# Mutating a minibinder against a Nudix hydrolase domain

The binder covers a surface of strands, loops and a short helical stretch, where aromatic and other nonpolar side chains lie among charged ones. This surface belongs to a Nudix hydrolase domain-containing protein from the Terrabacteria group.

Target: MERVDVAYALLFDERENKVLMVLNKNERWSLPGGGVEKGETLREAAVREAKEETGYDITVGHIAMLNEAFMNNRHIHFITFYAEVVKQPKTIPQEENIVKVEWKNLSEADRLMPYYPKGISALVSQEGAPYTLQD

Starting 89-residue minibinder: MTAEEFLEKYKDLPSMAIMALRRFLKPPDDATRKEKESMFYNVYYVMLQDDLLTPEQKEENKKAAISLAEKHLGKEVVAEIIERVLKNQ

Here is the predicted structure of the unmutated complex.
């Protein structure tokens, strides 16, 4: 069984009480993110995927949650980072696998991506754990 | 078996399929019909890809999920959603 790391960016707009989400071609919504590539850190993957899928330049901070799953003959670690917008795009990029990019209210986000034990909505009010790249 | 019975029987399994079905068991009072459709889409999609359920447990999950979804959405909509899930595998 192949081991795969997936890095997600949790971008929360406190003023509007919304999180940024993407609709994939397979008709499933998720936070921006995707597979960590060979030679890439978890931080780099989250930043790269957010740029590719949404056009947003972001920074990431603490780890909001780590989830483990066994799906599609893969052993998967999902790493969700708290993230902040540095620069939003003028236009949404044309990414082959992304159909839409939208800000979703917290209750909708919880329904669309129901894999966090207490929902995405619970994550936005927590501090998480430090992320450190060790030498 | 019912979704409640299935979820109680397998409450200790750390399966994403179990988590998705549990969320769909009691959708929020303000969930729209369209949101309930999306929730069932995810339940069925995840069940097909889950590696922690045996084939027999997947069949139990499938029957429980369909029965629950038909109560919310009706048989025609459920069948259409299943077809879309299978197309997107």

Every verdict on binding comes from evaluating a predicted structure, so structures and outcomes alike are computed, not measured. Each binder mutant is compared with the parent sequence, the best design so far, which stays in place unless a replacement is stated.

## S67->E

Problem: S67, in helix 4, has no stable contact with the target. What does glutamate do here?

Solution: The mutant is a better predicted binder and becomes the parent sequence. E67 also stays off the target, although binder D50 now rests against target M71. The contacts offer no direct explanation.

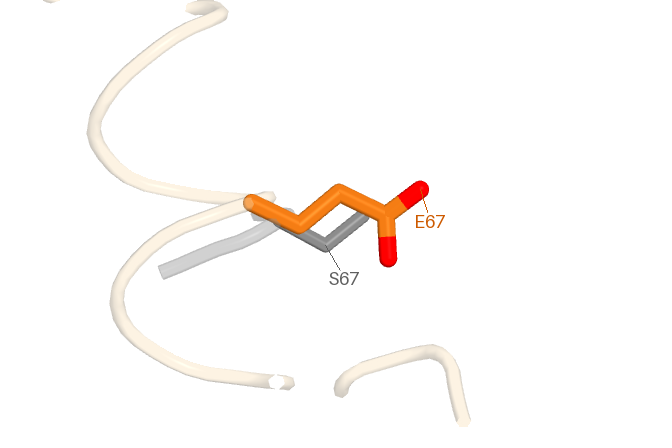
S67->E, with the old side chain gray and the new one orange; target residues, otherwise blue, are too distant to appear. Dashes in these pictures mark polar contacts in a single prediction; the text counts only contacts that most of the models share.

## V46->T

Problem: V46, in helix 3, lies against target M71 and Y115. How does the similarly sized threonine fare?

Solution: It gives a poorer predicted binder. T46 hydrogen-bonds to Y115, but neither it nor binder D50 touches M71. The new bond probably fails to repay the lost packing.

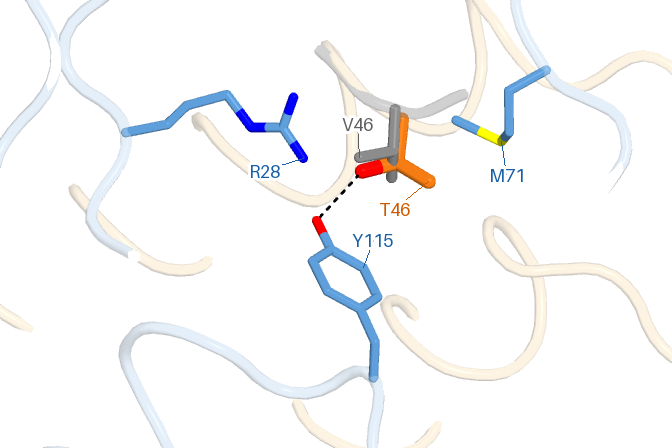
V46->T beside target R28, M71 and Y115.

## E35->V

Problem: E35, in helix 3, forms a salt bridge with target R111 but sits near the like-charged target E108. What happens with valine?

Solution: This is a far poorer predicted binder, with no reliable placement on the target. Valine may be too short to replace the salt bridge with useful packing.

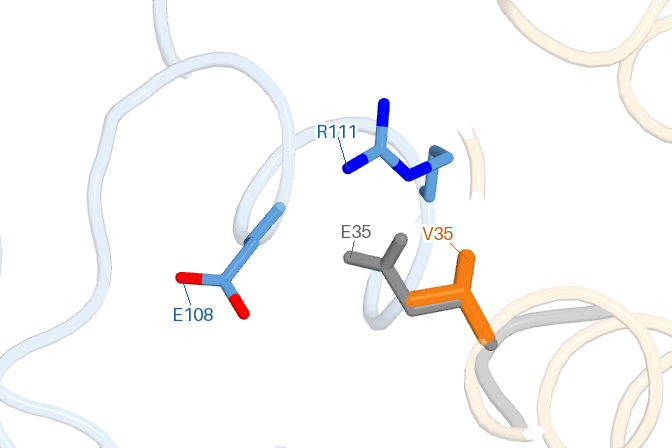
E35->V with target E108 and R111.

## E35->L + Y45->W + Q49->E + A64->L

Problem: In helix 3, E35 pairs with target R111, Y45 meets target N26 and R28, and Q49 shares a backbone hydrogen bond with target N72. A64, in helix 4, has no regular partner. What if all four change?

Solution: A much poorer predicted binder results. Without a dependable model of the complex, no single mutation can be blamed.

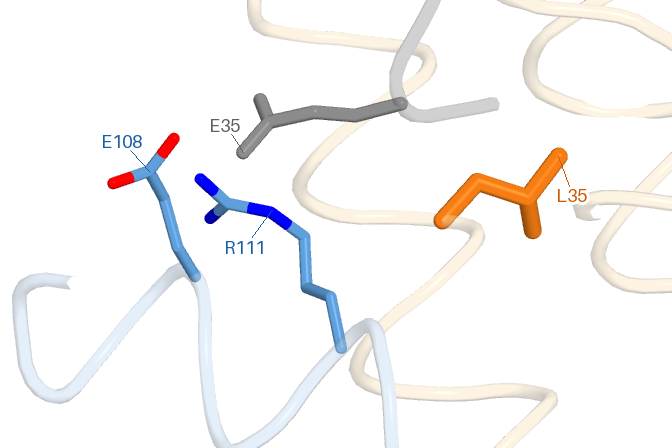
E35->L near target E108 and R111.

## L13->K + E35->I + Y45->W + V46->T

Problem: Loop residue L13 lies off the interface. E35 pairs with target R111, Y45 hydrogen-bonds to target N26, and V46 touches target M71 and Y115. How does this combination compare?

Solution: It is a better predicted binder, and all four mutations carry forward. I35 nestles against target R111 and L112, W45 lies on target R28, and K13 makes no lasting contact. T46 keeps both packing partners and hydrogen-bonds to Y115, while binder N42 loses its bond to that tyrosine.

Isoleucine may add nonpolar contact while relieving repulsion from target E108, but no mutation's contribution is isolated. Because V46->T hurts alone, its companions presumably alter or outweigh its effect.

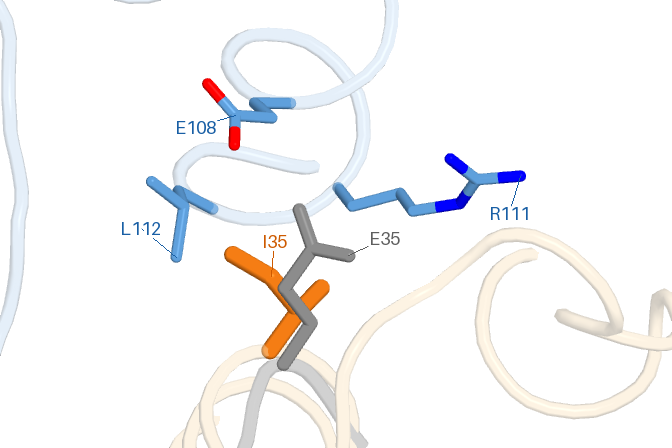
E35->I among target E108, R111 and L112.

## M19->H

Problem: M19, in helix 2, rests on target Y115 and P117. What does histidine change?

Solution: The mutant is a poorer predicted binder. H19 keeps Y115 and hydrogen-bonds to the backbone of target P114, but loses P117. Flexible, nonpolar methionine probably fits the tyrosine and proline rings better.

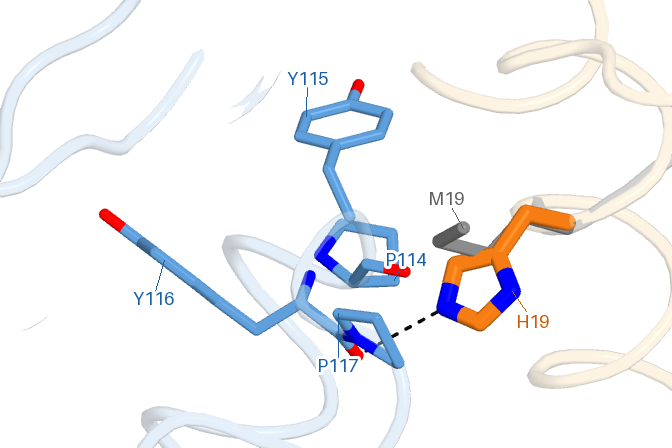
M19->H beside target P114, Y115, Y116 and P117.

## I35->W + T46->F + R84->A + N88->R

Problem: I35 touches target R111 and L112, and T46 meets target M71 and Y115. In helix 5, R84 forms a salt bridge and N88 a hydrogen bond with target E27. What follows from replacing them?

Solution: The result is a far poorer predicted binder with no credible docked arrangement. Crowding by the aromatic rings or loss of the salt bridge could contribute.

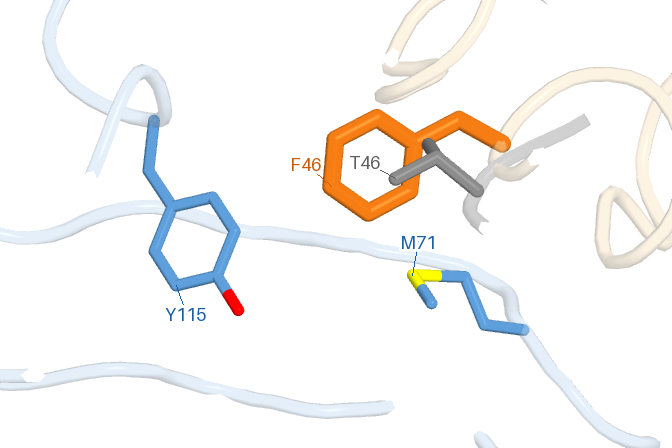
T46->F with target M71 and Y115.

## M19->N + A20->L + I35->E + W45->Y

Problem: M19 covers target Y115 and P117, while neighboring A20 only grazes target P114 and Y115. I35 touches target R111 and L112, and W45 touches target R28. How does this mutant fare?

Solution: It is a poorer predicted binder. L20 reaches P114 and Y115, E35 regains its salt bridge, and Y45 bonds to target N26. However, N19 leaves the target, and binder M16 and T46 lose packing with target A69 and Y115, respectively. These losses may outweigh the gains.

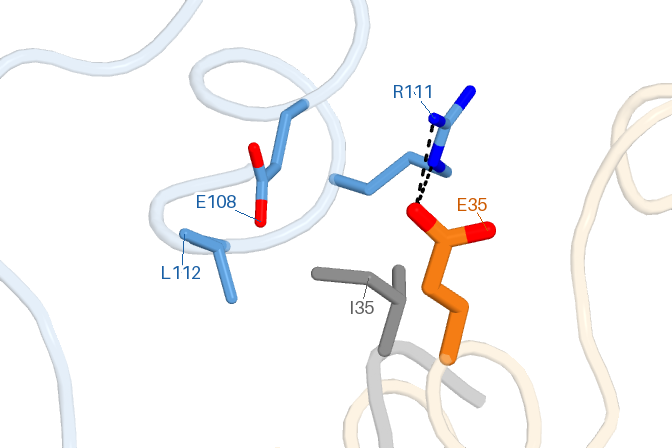
I35->E near target E108, R111 and L112.

## M19->H + D29->P

Problem: M19 sits on target Y115 and P117, whereas loop residue D29 has no consistent partner. What does changing both do?

Solution: It yields a much poorer predicted binder that cannot be placed reliably. Since M19->H alone costs less, proline may add harm by constraining the loop.

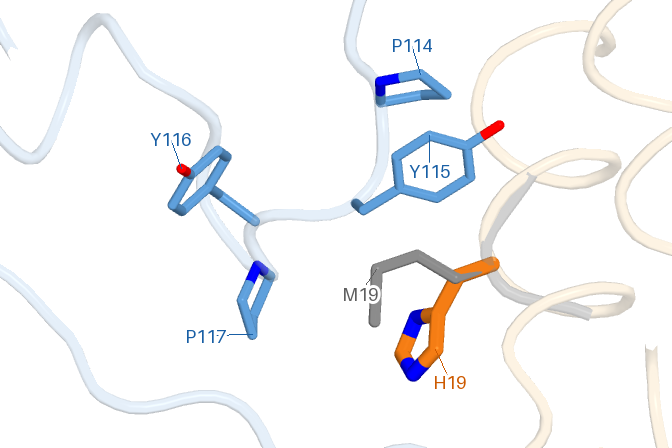
M19->H with target residues P114 through P117.

## M19->N + I35->E + S38->V + N42->D

Problem: M19 touches target Y115 and P117, and I35 target R111 and L112. In helix 3, S38 skims target W29 and L112, while N42 hydrogen-bonds to target R28 and the L112 backbone. What is the net effect?

Solution: A poorer predicted binder emerges, although E35 and D42 form salt bridges with R111 and R28, and V38 presses against L112. N19 again disengages, and binder M16 and T46 lose packing. Added charge pairs apparently need not compensate for lost nonpolar contact.

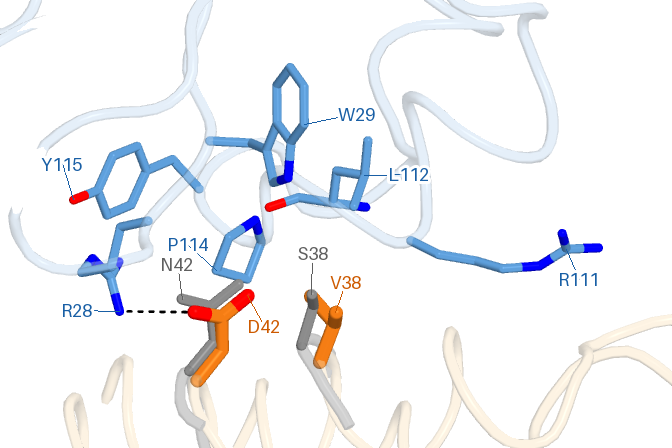
S38->V + N42->D amid target R28, W29, L112 and P114.

## M19->H + V85->A

Problem: M19 contacts target Y115 and P117, and V85, in helix 5, lies outside the interface. How does the pair perform?

Solution: This mutant is a poorer predicted binder. H19 bonds to the target backbone at P114 and Y115 but misses P117, and A85 stays clear. The loss of methionine could account for the result.

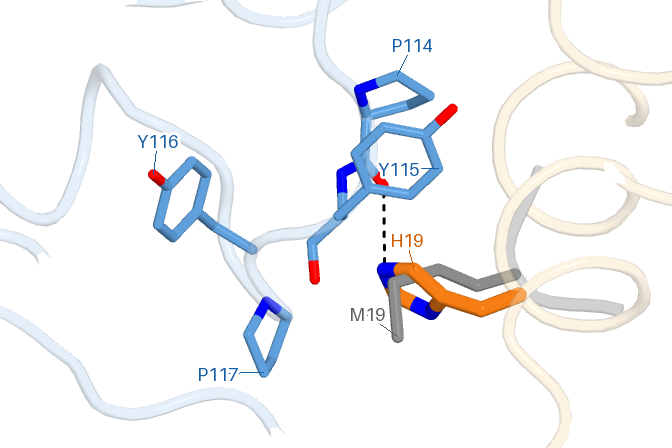
M19->H alongside target P114, Y115, Y116 and P117.

## A20->V + P27->V

Problem: A20 scarcely reaches target P114 and Y115, and loop residue P27 makes no lasting contact. What do two valines do?

Solution: They make a better predicted binder, the new parent sequence. V20 settles against P114 and Y115, while V27 stays off the target. Binder M16 trades target A69 for F78, binder N42 gains contacts with P114 and Y115, and binder D30 and A31 release target R111. V20 plausibly fills a small gap, though V27 may also matter by reshaping the loop.

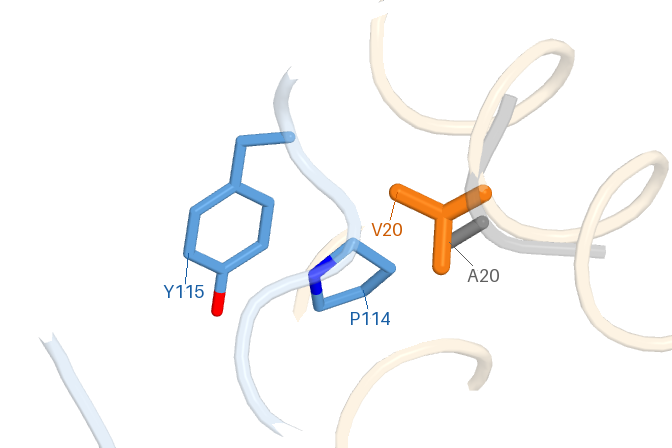
A20->V beside target P114 and Y115.

## I35->E + D51->L

Problem: I35 lies against target R111 and L112. Loop residue D51 hydrogen-bonds to the target backbone from F70 to N73. What happens when one gains a charge and the other loses it?

Solution: Predicted binding is about the same, so the parent sequence stays. E35 restores the R111 salt bridge. L51 keeps only the backbone bond to F70 but touches target M1, F70, M71 and N73. Packing may offset the lost bonds, or the two mutations may cancel.

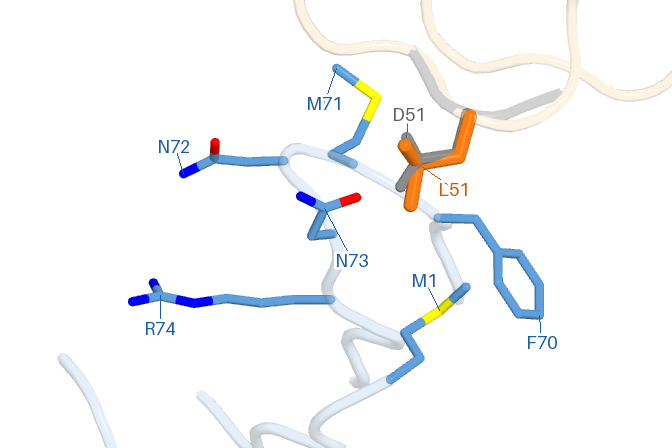
D51->L with target M1 and F70 through R74.

## L52->P

Problem: Loop residue L52 leans on target F70. How does proline compare?

Solution: It makes a far poorer predicted binder, with no trustworthy bound position. Losing leucine's nonpolar reach is one likely cause, and proline may also distort the adjoining backbone.

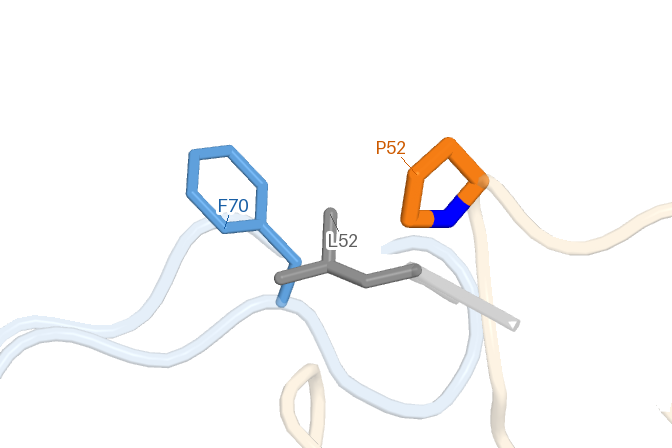
L52->P next to target F70.

## M19->N + S38->T + W45->F + L52->N

Problem: M19 meets target Y115 and P117, S38 brushes target W29 and L112, W45 covers target N26 and R28, and L52 touches target F70. What do these replacements yield?

Solution: The mutant is a much poorer predicted binder, and its placement is uncertain. Polar asparagines at two nonpolar contacts are plausible causes, though neither is isolated.

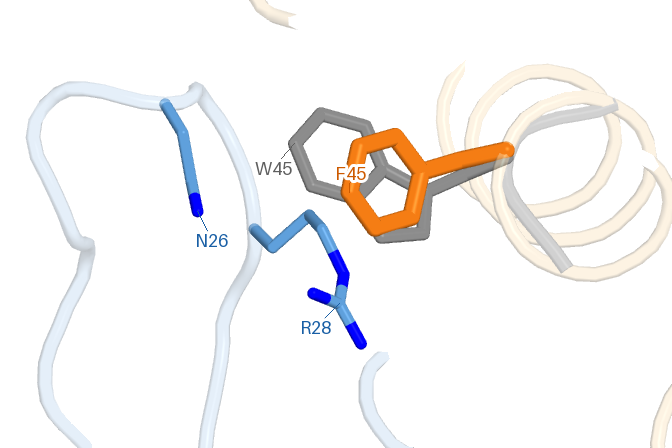
W45->F near target N26 and R28.

## Q49->M

Problem: Q49 touches target N72, and their backbones share a hydrogen bond. What is methionine's effect?

Solution: It gives a comparable predicted binder and is not kept. M49 preserves both contacts, probably because it is similar in length and the bond needs only backbone atoms.

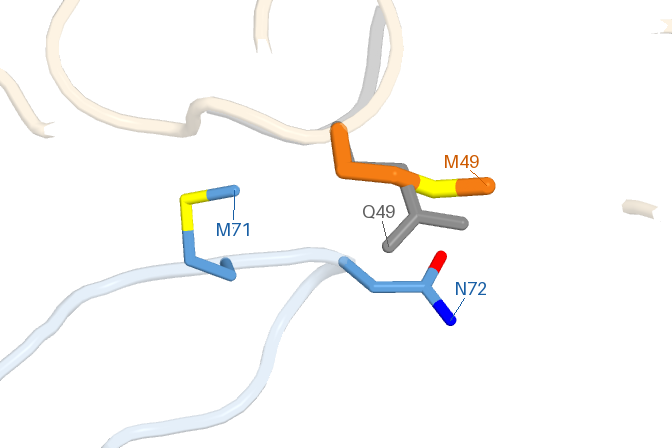
Q49->M beside target M71 and N72.

## M19->H + N42->S + L52->N + A79->E

Problem: M19 rests on target Y115 and P117, N42 bonds to target R28, L112 and Y115, and L52 meets target F70. A79, in helix 5, has no stable partner. How does this set fare?

Solution: It is a far poorer predicted binder, lacking a convincing complex. Weakening three contact sites at once may explain this.

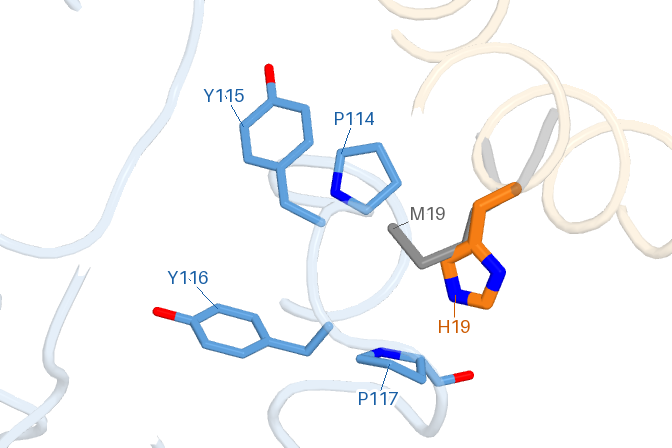
M19->H near the target loop from P114 to P117.

## What this target wants from a binder

The best design, a far better predicted binder than the start, carries L13->K + A20->V + P27->V + E35->I + Y45->W + V46->T + S67->E.

Final sequence: MTAEEFLEKYKDKPSMAIMVLRRFLKVPDDATRKIKESMFYNVYWTMLQDDLLTPEQKEENKKAAIELAEKHLGKEVVAEIIERVLKNQ

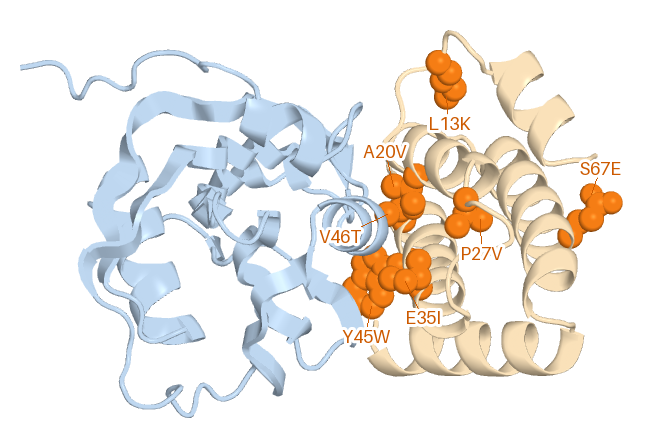
The final complex, with the target pale blue, the binder pale orange and the mutated side chains as orange spheres.

The predictions favor nonpolar side chains at binder positions 16, 19 and 20, covering target M71, P114, Y115 and P117, and leucine at 52 against target F70. In the favored combination, binder I35 meets target R111 and L112, and binder Y41 and W45 lie against target R28. Glutamate also appears workable at 35.

Polar contacts complete the modelled interface: binder N42 bonds to target R28 and Y115, binder D51 to the target backbone, and binder R84 and N88 to target E27. Position 49 accepts glutamine or methionine.

The predictions disfavor histidine or asparagine at 19, valine at 35, proline at 52 and V46->T on its own. Proline at 29, asparagine at 52 and large aromatics at 35 and 46 also look risky, although that evidence comes only from combinations.